Tuning a helical minibinder against a Legionella methyltransferase

The starting design is an 88-residue minibinder that lays two helices against uroporphyrin-III C-methyltransferase from Legionella, with the first helix making most of the contacts. None of these binders has been made or tested, so all structures and binding effects are predictions.

Target sequence: MRNIQLCRVYEPPSSKKGVWLLVDRLWPRGLKKEALAFDVWLKDIAPSPSLRTWFNHDPDKWVEFADKYINELKDKSELITHILEKAQNSDLVLFYAAKDKQHNHARVLKAVLESWPKRPEFKE

Starting binder sequence: SEAEKERRDLKEELENLREELAYKKEVVGELHKLLAETQAKINAATSGVTRAANIEIYRKQQIELFNTKGDIVEITAEIKEVLAKLAQ

This is the structural model for those sequences.
């Protein structure tokens, strides 16, 4: 059974377990390529620039952001299926750089992966 | 070798910085669109409460635009520094 964990790139686990995916559009500032042994950098799974800019980490927009991001992810079914196949019998760790651990896209992506292909019941 | 690794690292850093620069320029474009939309809401507002709310949104968007333009200046300077190191 697959577990999906969220991890901030600047607070990494002490040892590598499972499949490590970086799910940010941009390489995190100050992180050398060798610092974390990511299995894949999936920048195309990240929210679109327009959605990210509109959201601007505003907690008042969180529920609407999650809904919009889920809609974007519905158009990326091939990429999501690839992720799920790669982590078929392994834990999955989604790495992100955002400071807000509650209101970030990785939480939404986790919910989408856990309920795929059904739309997740995402609560604040 | 250490010299080969360092040069490879600099080339990767340059690529990342150029991607970040392109992204920040996209964000500037998106912010200009948001500012225009919010300005239209200010212009169309029929109540002082609605107008004031949209003015506050506009000011937050201006701050983000200012900060994003500052990021672009910083990234541009970082690119120049990496290019100078690669020219050595």
């Amino acid at each position: 059974m697959r577990n999906i964990q969220l991890c901030r790139v600047y607070e990494p686990p002490s040892s590598k377990k499972g499949v490590w995916l970086l799910v940010d559009r941009l390489w995190p500032r100050g992180l050398k390529k060798e610092a974390l042994a990511f299995d894949v950098w999936l920048k195309d799974i990240a929210p679109s620039p327009s959605l990210r800019t509109w959201f601007n980490h505003d907690p008042d927009k969180w529920v609407e952001f999650a809904d919009k991001y889920i809609n974007e992810l519905k158009d990326k079914s091939e990429l999501i299926t690839h992720i799920l196949e790669k982590a078929q019998n392994s834990d999955l760790v989604l790495f992100y750089a955002a400071k807000d651990k509650q209101h970030n896209h990785a939480r939404v992506l986790k919910a989408v992966l856990e309920s795929w292909p059904k739309r997740p019941e995402f609560k604040e | 070798s250490e010299a080969e690794k360092e040069r490879r690292d600099l080339k990767e850093e340059l690529e990342n910085l150029r991607e970040e620069l392109a992204y920040k320029k996209e964000v500037v474009g998106e912010l200009h669109k948001l500012l225009a939309e919010t300005q239209a809401k200010i212009n169309a507002a029929t109540s002082g409460v609605t107008r004031a709310a949209n003015i506050e949104i506009y000011r937050k968007q201006q701050i983000e635009l200012f900060n994003t333009k500052g990021d672009i200046v910083e990234i541009t300077a970082e690119i120049k520094e990496v290019l100078a190191k690669l020219a050595q």

Along the binder's first helix, Glu19 and Glu20 form salt bridges with the target's Lys43 and Arg29, respectively. Binder Tyr23 rests against target Arg25, Leu26 and Pro49, while binder Glu30, Leu31 and Leu34 meet a target helix around Thr53. Each trial changes the template, meaning the best design so far, and is judged against it.

What happens to binding when the binder carries Glu30Asp? It is predicted to deteriorate. Glu30 lies against the target's Ser50 and Thr53, and aspartate keeps the charge with one carbon less. The shorter reach may cost some packing, but the variant cannot be placed reliably on the target.

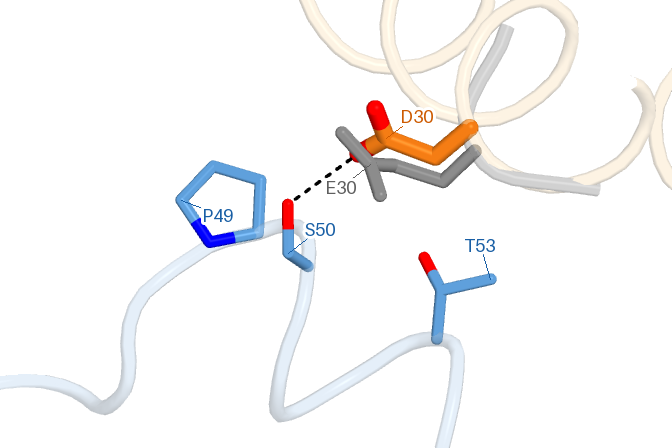
Glu30Asp, with the old side chain in gray, the new one in orange, and target Pro49, Ser50 and Thr53 in blue. Throughout, dashed lines are the polar contacts of just the one model drawn; a bond that most other predictions lack is treated as absent in the text.

How does the Asn16Tyr variant bind compared with the template? More weakly, by prediction. Asn16, on the first helix, touches Trp27 in a target loop. Tyrosine is much bulkier, but with no dependable model of this complex, the cause stays open.

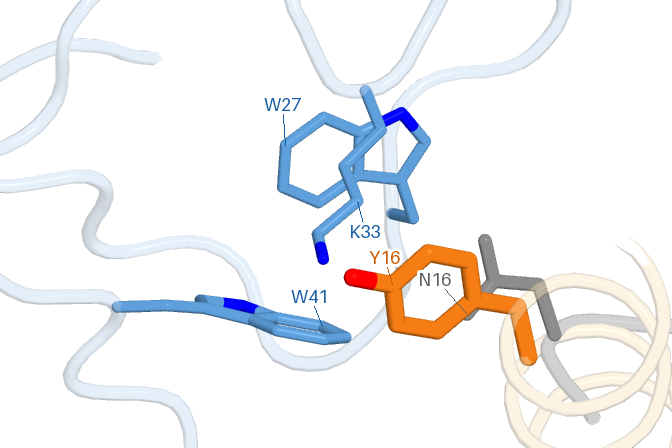
Asn16Tyr beside target Trp27, Lys33 and Trp41.

What is the predicted effect of Glu20Thr on binding? Negative. Glu20 packs against the target's Leu26 and Arg29 and pairs with the arginine's charge. The variant's placement is uncertain, though a short, neutral threonine could not keep that salt bridge.

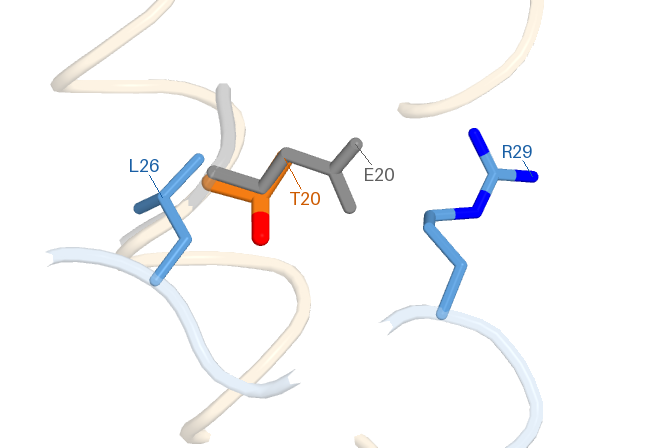
Glu20Thr with target Leu26 and Arg29.

Is the Glu64His version a better binder than the template? Yes, it is predicted to be, and it becomes the new template. On the second helix, Glu64 touches and hydrogen-bonds to the target's Asn56. Histidine gives up the hydrogen bond but rests against both Asn56 and Thr53 of the target, while binder Leu34 loses its contact with that threonine. A polar side chain without a negative charge may suit this spot.

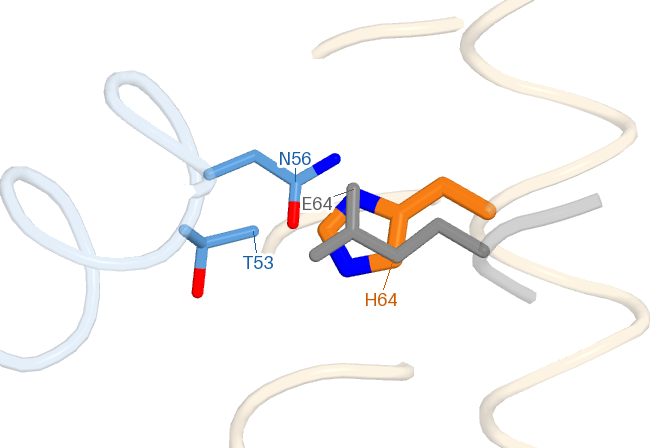
Glu64His next to target Thr53 and Asn56.

What does His64Leu then do to binding? Predicted binding falls sharply, so histidine stays. Leucine still touches the target's Asn56 but no longer reaches Thr53. A purely hydrophobic side chain is plausibly a poor neighbor for the asparagine's polar amide.

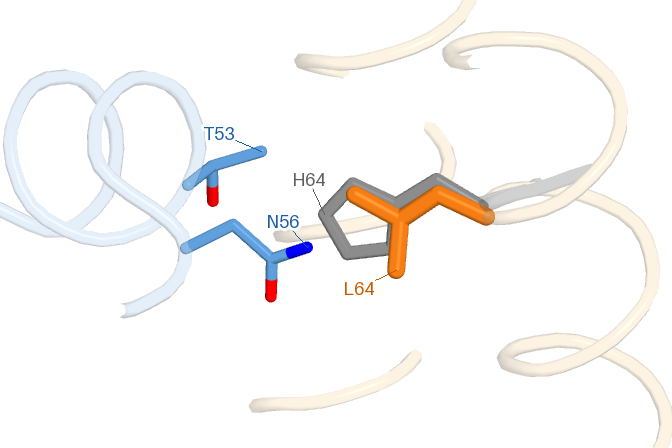
His64Leu with target Thr53 and Asn56.

How does Asn16Phe compare with the template? It is modelled to bind about as well, and Asn16 is kept. Phenylalanine retains the contact with target Trp27 and adds Lys33 and Trp41. Touching more of the target does not by itself make a better design.

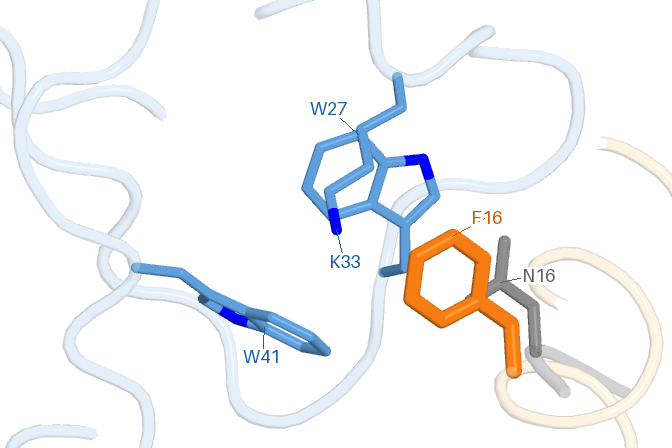
Asn16Phe near target Trp27, Lys33 and Trp41.

What is the computed effect of Leu17Trp on binding? Strongly negative. Leu17, on the first helix, only grazes the target's Arg29. A large indole ring might crowd that arginine or disturb the binder's own packing, but the modelled complex is too uncertain to tell.

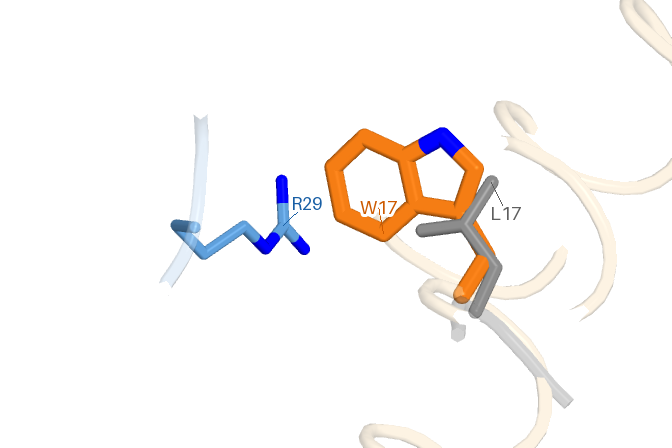
Leu17Trp, with the variant laid onto the earlier design's pose, near target Arg29.

Does Glu12Asp make a better binder? Yes, by prediction, and the change is carried forward. Glu12, on the first helix, touches target Lys33 but sits near the like charge of target Glu34. Aspartate keeps the contact without that close approach, and binder Asn16 gains a hydrogen bond to target Lys33. The shorter side chain may both ease repulsion and let this loop fit more closely.

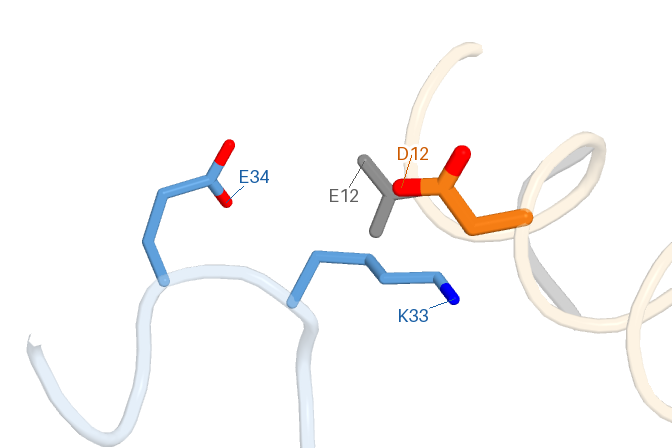
Glu12Asp beside target Lys33 and Glu34.

What happens with Asp12Gln? Binding is expected to weaken, so aspartate remains. Glutamine still touches target Lys33, but the hydrogen bond from binder Asn16 to that lysine disappears. Since glutamine is neutral and about as long as glutamate, removing repulsion seems insufficient, and length probably matters.

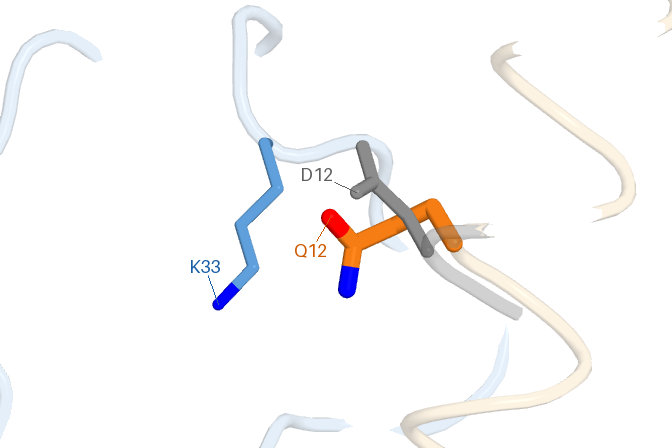
Asp12Gln with target Lys33.

How does the Glu30Ile variant bind relative to the template? More tightly, in the prediction, and it takes over as template. Isoleucine keeps the contacts with target Ser50 and Thr53 and adds Pro49. Its branched hydrocarbon likely fits the proline ring and threonine methyl group better than an acid does.

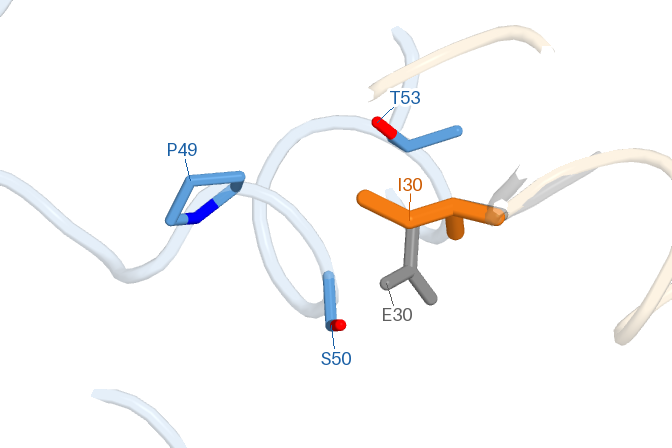
Glu30Ile with target Pro49, Ser50 and Thr53.

How is Glu19Asp expected to affect binding? Neutrally. Aspartate preserves the salt bridge to target Lys43 and adds another to Arg25, yet brings no clear gain, perhaps because surface charges already interact well with water. The template keeps Glu19.

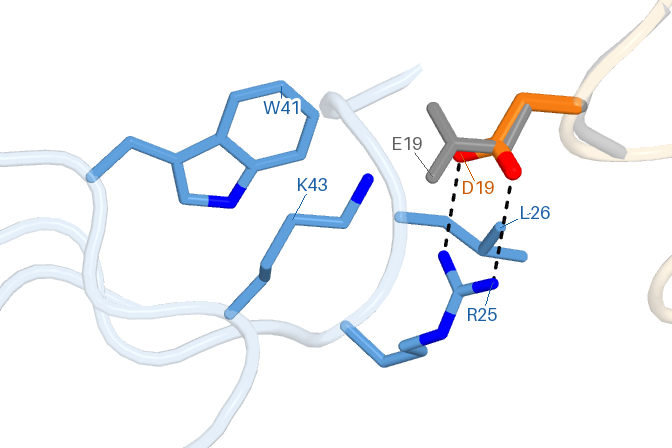
Glu19Asp among target Arg25, Leu26, Trp41 and Lys43.

Is the Asp9Glu version a better binder? No, the two are predicted to be on par, and Asp9 stays. In the current template, this first-helix aspartate touches target Lys32 and forms a salt bridge with it, while lying close to target Glu34. Glutamate keeps the pairing and avoids the like charge, to no evident benefit.

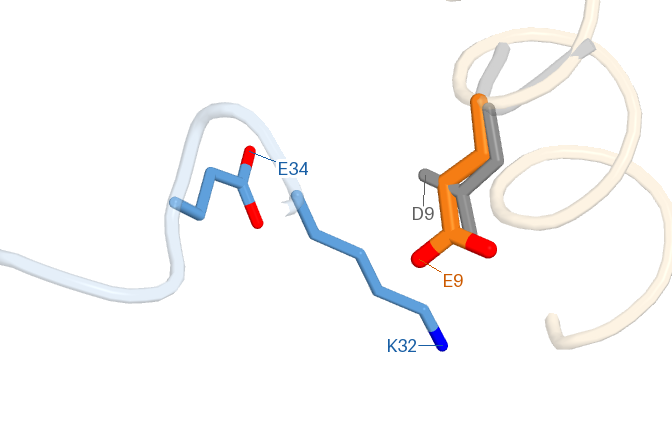
Asp9Glu near target Lys32 and Glu34.

What happens to binding with Glu74Lys? It is predicted to stay level, and the change is set aside. Neither side chain makes a lasting contact with the target from this second-helix position, which probably explains why reversing the charge matters so little.

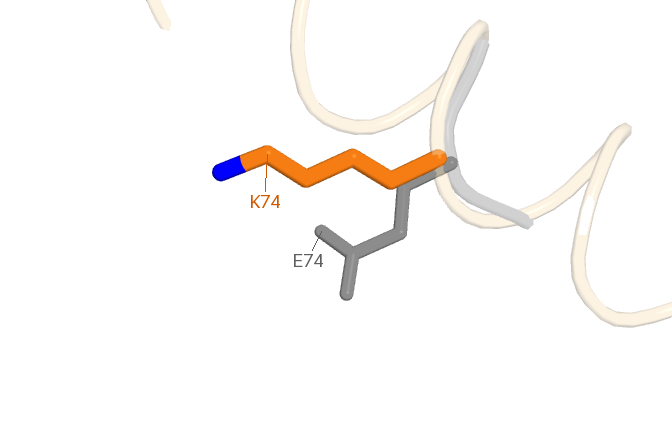
Glu74Lys, with no target residue close enough to be drawn.

How does Ile30Ser compare with the template? It is computed to bind far more weakly. Where isoleucine covers target Pro49, Ser50 and Thr53, serine just brushes Thr53. Elsewhere, binder Asp9, Glu20 and Glu26 lose their packing against target Lys32, Leu26 and Pro49, respectively, although Glu20 picks up packing against target Arg29. Ile30, which is retained, may help seat the whole first helix.

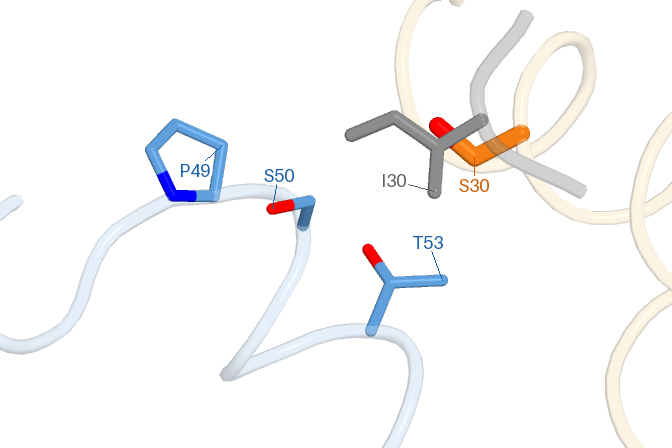
Ile30Ser beside target Pro49, Ser50 and Thr53.

What is the predicted effect of Ile57Glu on binding? Positive, and the change joins the template. Ile57, on the second helix, has no persistent contact with the target. Glutamate forms a salt bridge with target Lys61, and binder Lys60 gains one with target Asp58. These pairs appear to outweigh the cost of bringing the new acid near that same aspartate.

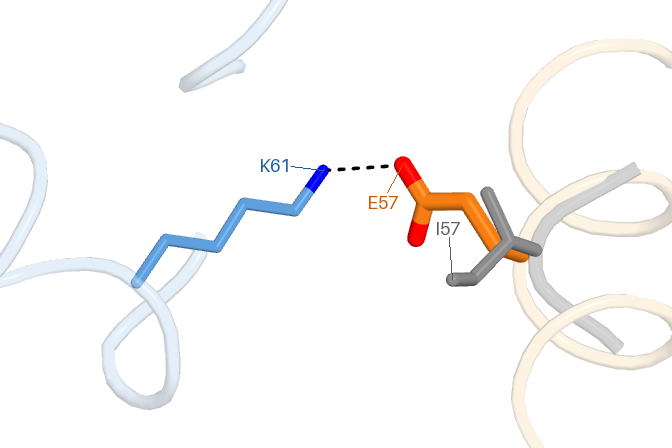
Ile57Glu with target Lys61.

Does His64Asn give a better binder than the template? No, their predicted binding is much the same, so histidine is kept. Asparagine touches target Asn56 and loses Thr53, just as leucine does. The contacts alone therefore cannot explain why leucine fares so much worse, and polarity seems more important here than reaching the threonine.

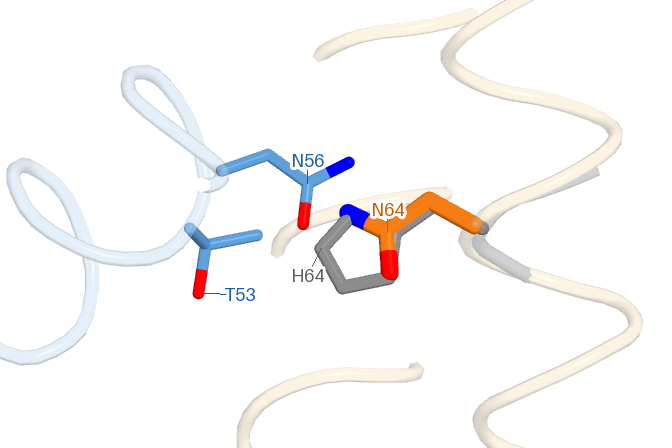
His64Asn near target Thr53 and Asn56.

The best design of the series combines Glu12Asp, Glu30Ile, Ile57Glu and Glu64His. It is predicted to bind far better than the start, and its interface is modelled with confidence.

Final binder sequence: SEAEKERRDLKDELENLREELAYKKEVVGILHKLLAETQAKINAATSGVTRAANIEEYRKQQIHLFNTKGDIVEITAEIKEVLAKLAQ

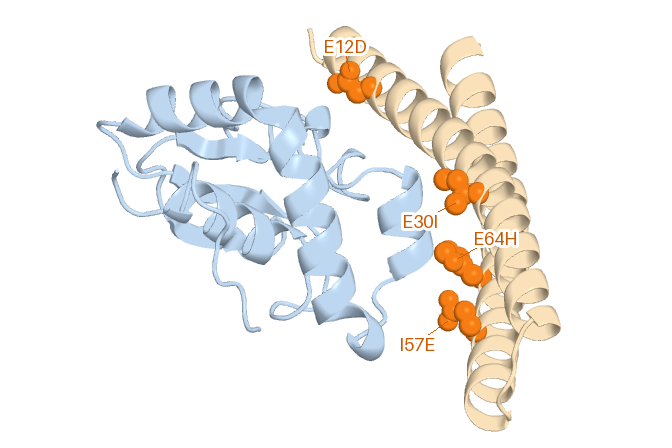
The whole final complex, with the target in pale blue, the binder in pale orange and the side chains that differ from the start as orange spheres.

Against this target, the predictions favor a hydrophobic patch flanked by matched charges. Binder Tyr23, Ile30, Leu31 and Leu34 cover the surface formed by target Leu26, Pro49, Thr53 and Trp54. Of those binder positions only 30 is varied here, and it does best with a branched hydrophobic side chain. Binder acids at 9, 19, 20 and 57 pair with target Lys32, Lys43, Arg29 and Lys61, respectively, and either acid serves at 9 and 19. Binder position 12 favors the short aspartate, which goes with a hydrogen bond from Asn16 to target Lys33, and position 64 favors a polar histidine or asparagine beside target Asn56.

On the binder, the predictions argue most strongly against serine at 30, leucine at 64 and tryptophan at 17. They also disfavor aspartate at 30, threonine at 20 and the longer glutamate or glutamine at 12. An aromatic ring at 16 offers no predicted gain, with phenylalanine merely tolerated and tyrosine worse than asparagine.